Researcher: A tryptophan stands out in one loop of our target, with acidic residues on either side. The protein is a DUF1573 domain-containing protein from Lewinella sp. 4G2, possibly just one domain of it.

Target sequence: MLFALLLTVISWSQQADLPVQWVGNKDVVLGTIPRGEDHTITYQFRNLTDGPLLIENVRTSCGCTSSDWEERPVAPDSFGSINVTYDSTKRGYFRKNVKVFFVGHRGGHRLSLSGFVE

Starting nanobody: QVQLQESGGGLVQAGGSLRLSCAASGSVFSIYSMGWYRQAPGKQRELVAHSFTDGTEAYADSVKGRFTISRDNAKNTVYLQMNSLKPEDTAVYYCNALQRLSSDEGKAYWGQGTQVTVSS

Computed backbone of the complex, before any changes:
Amino acid sequence: MLFALLLTVISWSQQADLPVQWVGNKDVVLGTIPRGEDHTITYQFRNLTDGPLLIENVRTSCGCTSSDWEERPVAPDSFGSINVTYDSTKRGYFRKNVKVFFVGHRGGHRLSLSGFVE
Amino acid sequence: QVQLQESGGGLVQAGGSLRLSCAASGSVFSIYSMGWYRQAPGKQRELVAHSFTDGTEAYADSVKGRFTISRDNAKNTVYLQMNSLKPEDTAVYYCNALQRLSSDEGKAYWGQGTQVTVSS
């Protein structure tokens, strides 16, 4: 009974909300791309929190993928950007994951890019 | 790879002041962005103040004008001067060191926290 009431209050006050809203697709498909050209994708997010939001880290799945982002905090309701660059040196299908972490928030946010290098 | 130790927390009356310290060991201090976060019971951890590697600073709106972050690279220490304390500032305060590296090596490091309690 007490736990049920606490769960009800927690459900109404519990913010299961993510700290960001991603703009557009988190899973970007590049299609067919030529070998040996770098390809840069920009992922954008809106800060949904009521305070400044700082990117903790952006992890990529291999050295063939690199990332760049602004070190400064993103203000509430403002947009942040993460640039991800893939070096297309290996022929064939690829799918690379990128994981974004925000300081003080649990869990990572998965992004991806995929395509075929001819 | 860096260890952080906070100190300076305690009980203080509203309107009072405290100075928190965070000593860093293990790595070159100057390559870290250093910050203070706080977490009150039942709330999410929130940024209080941050000192970036280029010397610029950021503050939560709720503490602007009252709190000042500073760092002493020679002592590998970051400070938070907290003035005009309010009961709403009651929280565990955490030191954070943030190093931006290539993909898999970027890390945030946290201290154990120090309790600040502001009585009305």

Modeller: That is target Trp69. Every structure and outcome here is computed, with a prediction standing in for an assay. Mutations are always in the nanobody, numbered sequentially rather than by an antibody scheme. Each variant is compared with the parent, the best design so far.

Researcher: Take Ser103 to Val with Asp104 to Tyr, in CDR3. The starting nanobody has no reliable pose, so their contacts are unknown. Verdict?

Modeller: Predicted to be detrimental. The variant has no dependable pose either, so contacts cannot explain it. We keep the starting sequence.

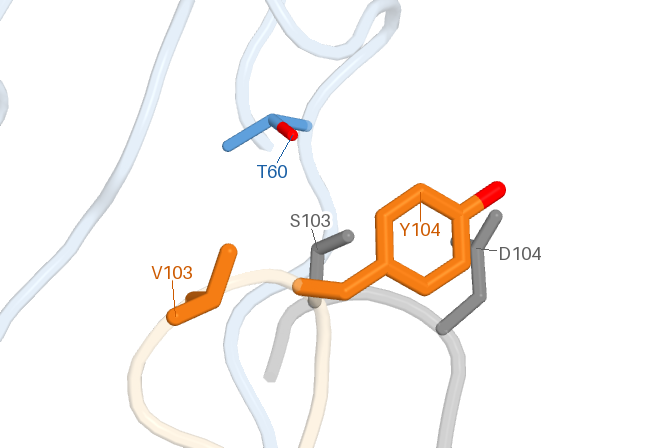
Ser103 to Val and Asp104 to Tyr near target Thr60, with the old binder laid onto the new pose, old side chains gray, new ones orange and target residues blue. Here and below, any dashes link polar atoms that lie close in one sampled model; only those that persist from model to model count as bonds in the text.

Researcher: Does shortening CDR3's Leu98 to Val, again without known contacts, improve the fit?

Modeller: No, predicted binding worsens. The placement stays uncertain and offers no reason.

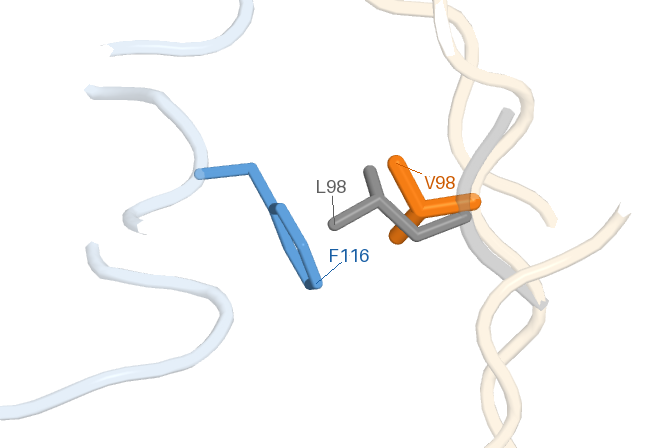
Leu98 to Val near target Phe116, with the old binder laid onto the new pose.

Researcher: How would you describe the impact of Tyr59 to His in CDR2 with Ala108 to Ser in CDR3, neither with known partners?

Modeller: Positive, the prediction says, and a credible pose appears. His59 grazes target Pro52. Ser108 rests against target Glu56 and hydrogen-bonds to it through both backbone and side chain. A hydroxyl suits a carboxylate, though this variant cannot divide the credit. Both mutations enter the parent.

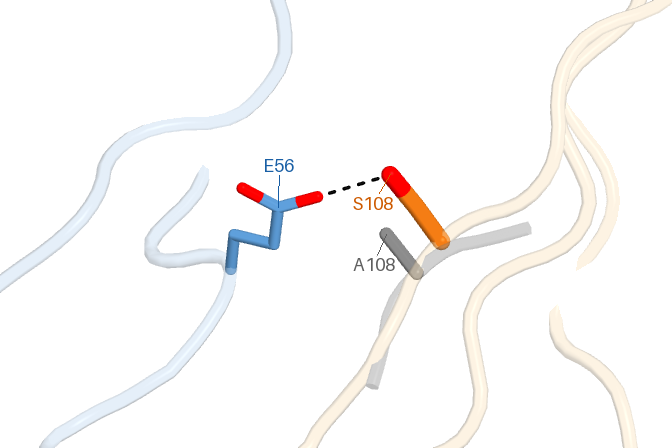
Ala108 to Ser beside target Glu56.

Researcher: In CDR3, Gly106's backbone hydrogen-bonds to target Asn57, and Lys107 brushes target Glu56. Verdict on Gly106 to Arg with Lys107 to Arg?

Modeller: Detrimental in the prediction. Arg106 bonds to the backbone of target Ile55 and Glu56 instead of Asn57, while Arg107 remains peripheral. The binder's Gln44 reaches target His105, but Leu98 stops packing on target Leu54 and Glu56, and Ser108 on Glu56. The loop may be shifting to accommodate the added bulk.

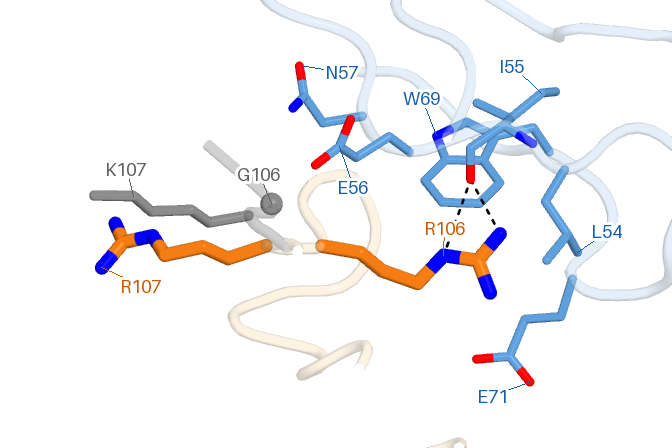
Gly106 to Arg and Lys107 to Arg, with target Ile55, Glu56 and Asn57.

Researcher: Phe52 in CDR2 lies against target Arg72 and Pro73, and Asp104 hardly reaches target Asn57. Does Phe52 to Leu with Asp104 to Gly improve complementarity?

Modeller: No, predicted binding is essentially unchanged, so the parent stays. Leu52 packs against target Glu71 and Arg72, and Gly104 skims target Asn57, Val58 and Arg59. Leucine seems an adequate nonpolar substitute for the ring.

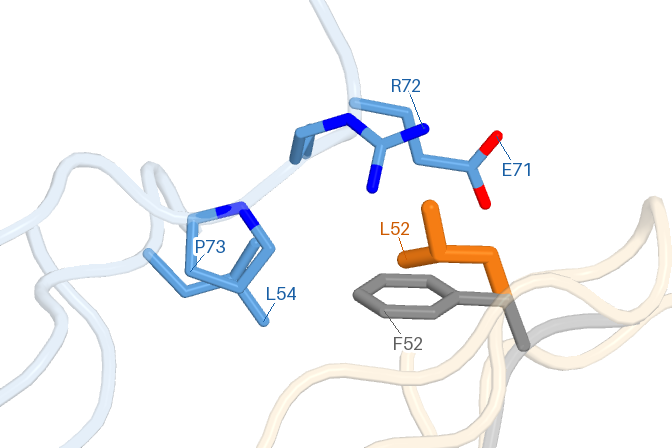
Phe52 to Leu, with target Leu54, Glu71, Arg72 and Pro73.

Researcher: Leu98 sits against target Leu54, Glu56 and Val103, and Gly106 bonds to target Asn57. What impact do Leu98 to Tyr and Gly106 to Ser have?

Modeller: Most likely very negative, and no trustworthy pose remains. Tyrosine could crowd that largely nonpolar patch, or the loop could need glycine's flexibility.

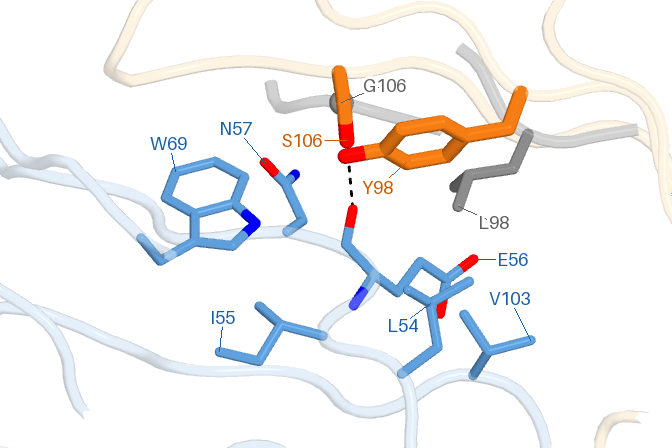
Leu98 to Tyr and Gly106 to Ser, with target Leu54, Glu56, Asn57 and Val103.

Researcher: Verdict on Ser108 to Val alone, where the serine hydrogen-bonds to target Glu56?

Modeller: Strongly detrimental, as modelled, and the pose becomes unreliable. Valine puts a branched, nonpolar group beside a carboxylate and has no hydroxyl to offer. This isolates the position, and suggests that serine's small, polar side chain matters.

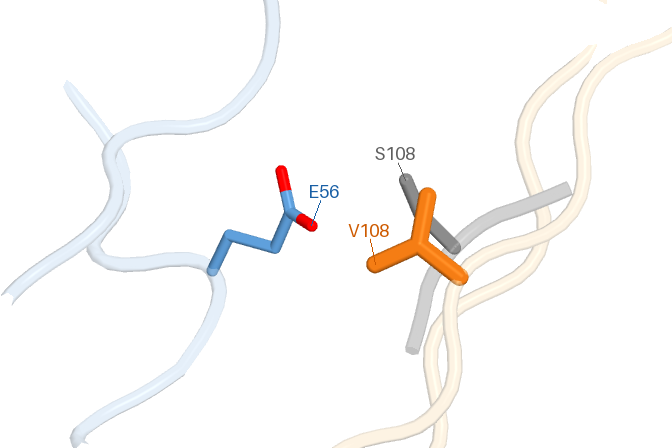
Ser108 to Val beside target Glu56.

Researcher: Does Leu98 to Ser with Gly106 to Lys help, at those same contacts with target Leu54, Glu56, Val103 and Asn57?

Modeller: No, predicted binding worsens sharply, without a dependable pose. Serine would cover little of the nonpolar patch, and lysine would constrain the backbone more than glycine. Either could be responsible.

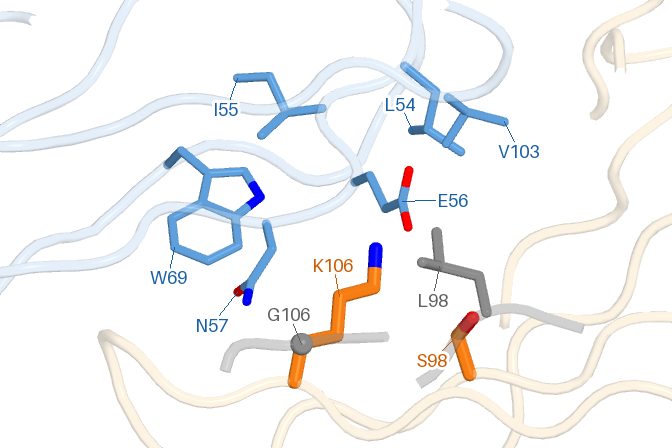
Leu98 to Ser and Gly106 to Lys, with target Leu54, Glu56, Asn57 and Val103.

Researcher: Ala58 in CDR2 touches target Pro73, and Glu105 in CDR3 forms a salt bridge with target Arg59. How would you describe Ala58 to Glu with Glu105 to Tyr?

Modeller: Very negative, most likely, with no convincing placement. The pair puts a charge beside a proline ring and removes a charge partner from an arginine. Both are plausible costs.

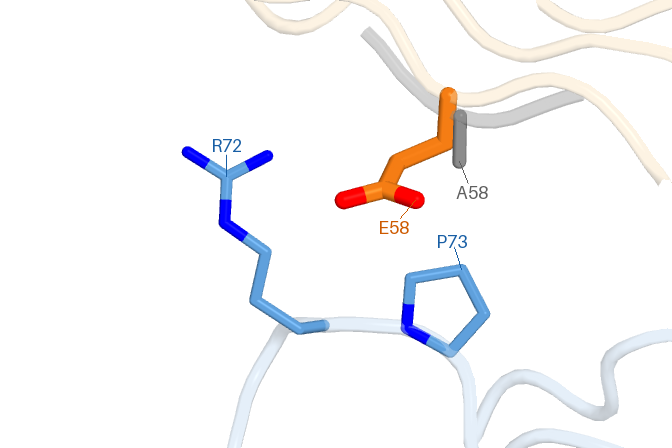
Ala58 to Glu near target Arg72 and Pro73.

Researcher: Verdict on Phe52 to Leu with Glu57 to Thr? Both are in CDR2, where the ring rests on target Arg72 and Pro73 and the glutamate's backbone bonds to Arg72.

Modeller: Predicted neutral, so neither is kept. Leu52 again lies against target Glu71 and Arg72, while Thr57 has no lasting contact. That backbone bond appears dispensable here.

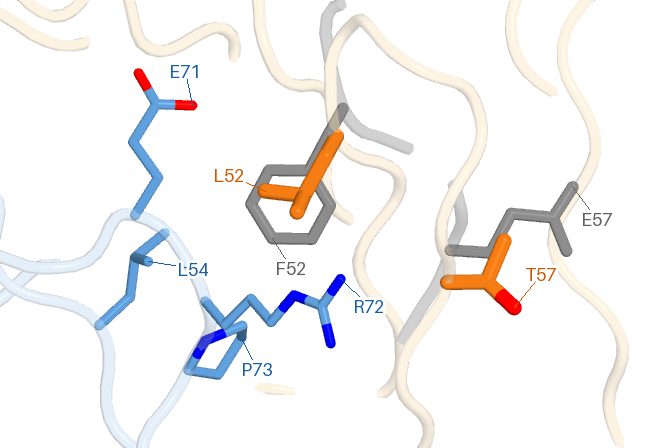
Phe52 to Leu and Glu57 to Thr, with target Glu71, Arg72 and Pro73.

Researcher: Does Phe52 to Tyr with Ser108 to Ala improve the fit? The old residues meet target Arg72 and Pro73, and target Glu56, respectively.

Modeller: No, predicted binding is much worse and the pose is uncertain. Alanine, like valine, lacks the hydroxyl for target Glu56, which could be explanation enough. Tyr52 cannot be judged separately.

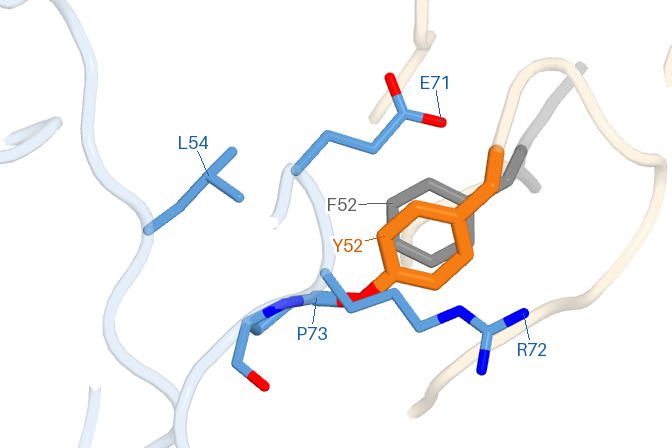
Phe52 to Tyr, with target Leu54, Glu71, Arg72 and Pro73.

Researcher: In CDR3, Asn96 grazes target Val103. Arg100 forms salt bridges with target Asp68 and Glu71, packs against Trp69 and Glu71, and bonds to Trp69's backbone. What is the impact of Asn96 to Ile with Arg100 to Pro?

Modeller: Negative, most likely. Ile96 packs on target Val103, but Pro100 holds no steady contact. The binder's Phe52 and Thr53 pick up target Glu71, and Leu101 picks up Trp69, while Leu98 loses target Leu54 and Trp110 loses target Gly104. The new contacts probably cannot replace an arginine so well matched to an acidic loop.

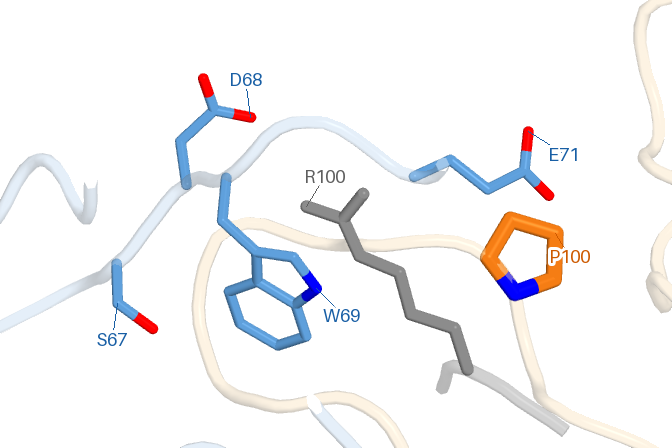
Arg100 to Pro, with target Asp68, Trp69 and Glu71.

Researcher: Verdict on Phe52 to Leu with Leu98 to Ala? Phe52 covers target Arg72 and Pro73, and Leu98 covers target Leu54, Glu56 and Val103.

Modeller: Strongly detrimental in the prediction, leaving no reliable pose. Leu52 is tolerated in two other pairings, so suspicion falls on Ala98, which may be too short to reach the patch.

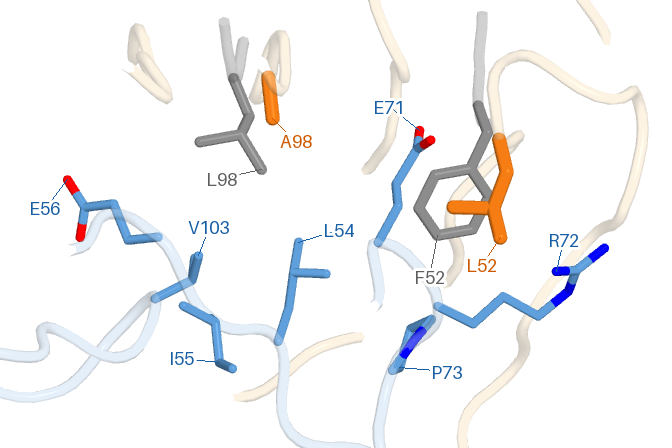
Phe52 to Leu and Leu98 to Ala, with target Leu54, Glu56, Arg72, Pro73 and Val103.

Researcher: At those same contacts, does Phe52 to Trp with Leu98 to Ala improve complementarity?

Modeller: No, computed binding falls steeply, again with no settled pose. Ala98 is the shared suspect, so this says little about tryptophan itself.

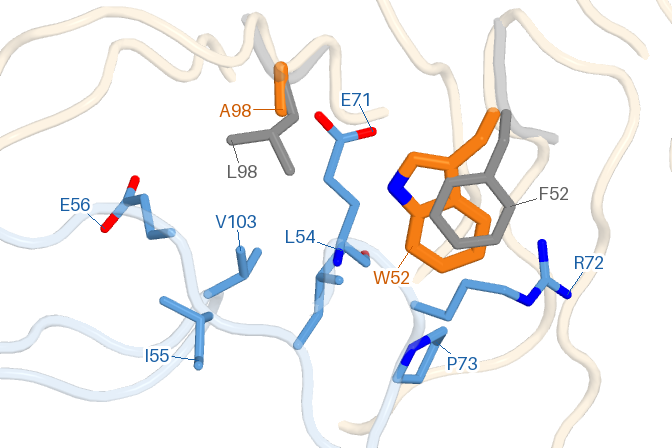
Phe52 to Trp and Leu98 to Ala, laid onto the earlier design's pose, with target Leu54, Arg72, Pro73 and Val103.

Researcher: Thr56 in CDR2 hydrogen-bonds to target Arg72. How would you describe the impact of Thr56 to Trp?

Modeller: Positive, most likely. Trp56 packs against target Arg72 and Pro73, and the binder's Asp104 gains a backbone bond to target Asn57. Covering the proline ring and the arginine's long side chain seems worth more than threonine's hydrogen bond. This variant becomes the parent.

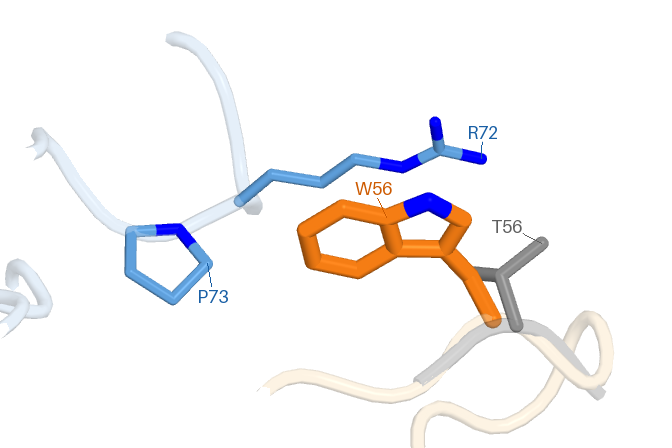
Thr56 to Trp, with target Arg72 and Pro73.

Researcher: Besides that Asn57 bond, Asp104 now packs on target Arg59 and Thr60 and hydrogen-bonds to Thr60. Lys107 still brushes target Glu56. Verdict on Asp104 to Gly with Lys107 to Arg?

Modeller: Neutral in the prediction, so the parent stands. Gly104 only skims target Asn57, Val58 and Trp69, and Arg107 stays marginal. The contacts don't explain why giving up so much costs so little. Tolerance of Arg107 does hint that Arg106 is the problem in the earlier double-arginine variant.

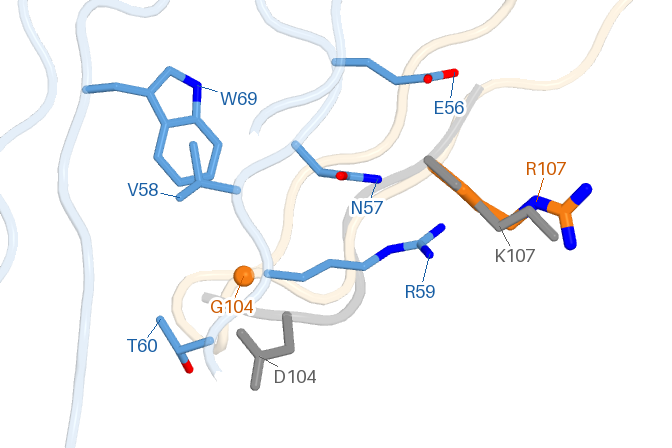
Asp104 to Gly and Lys107 to Arg, with target Glu56, Asn57, Arg59 and Thr60.

Researcher: Phe29 in CDR1 has no regular target contact, while Trp56 lies on target Arg72 and Pro73. Does Phe29 to Ser with Trp56 to Leu improve the fit?

Modeller: Yes, predicted binding improves greatly, and both join the parent. Ser29 makes no steady contact either, and Leu56 keeps the same partners. The binder's Tyr32 now packs on target Glu71 and Leu47 on target Leu54, although its Glu46 approaches the like-charged target Asp50 and Leu98 loses target Leu54 and Glu56. The nanobody may be seated slightly differently, but neither mutation can be credited alone.

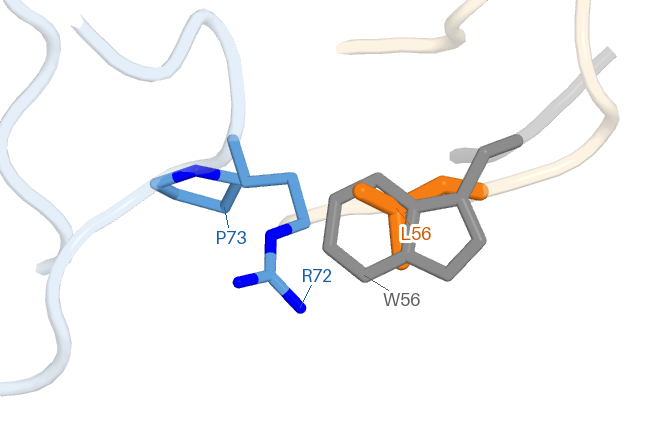
Trp56 to Leu, with target Arg72 and Pro73.

Researcher: His59 just touches target Pro52, and Gly106 keeps its bond to target Asn57. What impact do His59 to Pro and Gly106 to Phe have?

Modeller: Most likely very negative, with no credible pose, so the parent stays. Proline could distort the backbone, and phenylalanine could crowd CDR3. Every variant replacing Gly106 fares worse, though each carries another mutation.

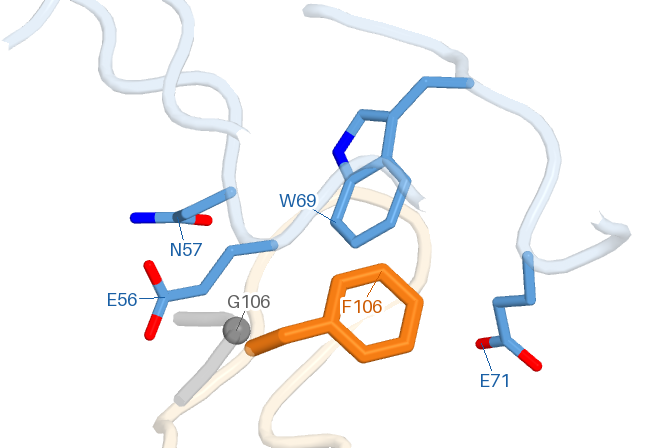
Gly106 to Phe, laid onto the earlier design's pose, with target Glu56, Asn57, Trp69 and Glu71.

Researcher: Which design comes out best overall?

Modeller: The one carrying Phe29 to Ser, Thr56 to Leu, Tyr59 to His and Ala108 to Ser. It has a confidently modelled interface and is predicted to bind far better than the start.

Its sequence: QVQLQESGGGLVQAGGSLRLSCAASGSVSSIYSMGWYRQAPGKQRELVAHSFTDGLEAHADSVKGRFTISRDNAKNTVYLQMNSLKPEDTAVYYCNALQRLSSDEGKSYWGQGTQVTVSS

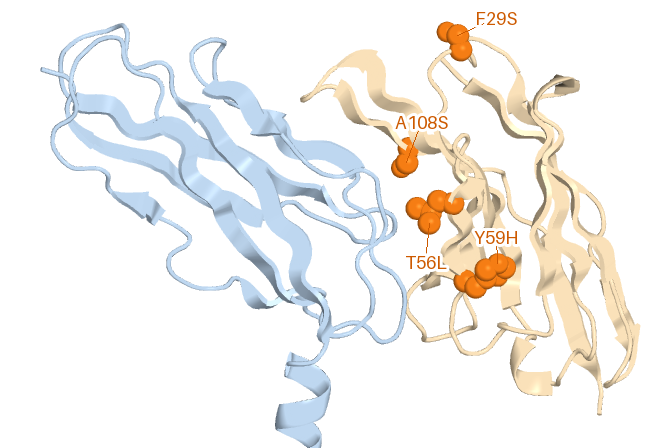
The whole final complex, with the target pale blue, the binder pale orange and side chains that differ from the start as orange spheres.

Researcher: So what does this target want from a binder?

Modeller: The predictions favor a polar CDR3 grip surrounded by nonpolar packing. Binder position 108 wants serine's hydroxyl against target Glu56. Position 106 appears to want glycine, its backbone bonded to target Asn57. Arg100 suits the acidic loop, lying against target Trp69 and pairing with Glu71.

Around target Pro52, Leu54, Arg72 and Pro73, they favor leucine or tryptophan at binder position 56, phenylalanine or leucine at 52, and the existing Ala58, supported by Leu47 and His50. Leu98 covers target Val103 alongside framework Tyr37 and Trp110, and no variant replacing it does as well. Positions 57, 104 and 107 look more forgiving.

They argue against removing the hydroxyl at 108 or shrinking Leu98. With less certainty, since the mutations come in pairs, they also disfavor any larger residue at 106, proline at 100, and adding a charge at 58 while removing Glu105.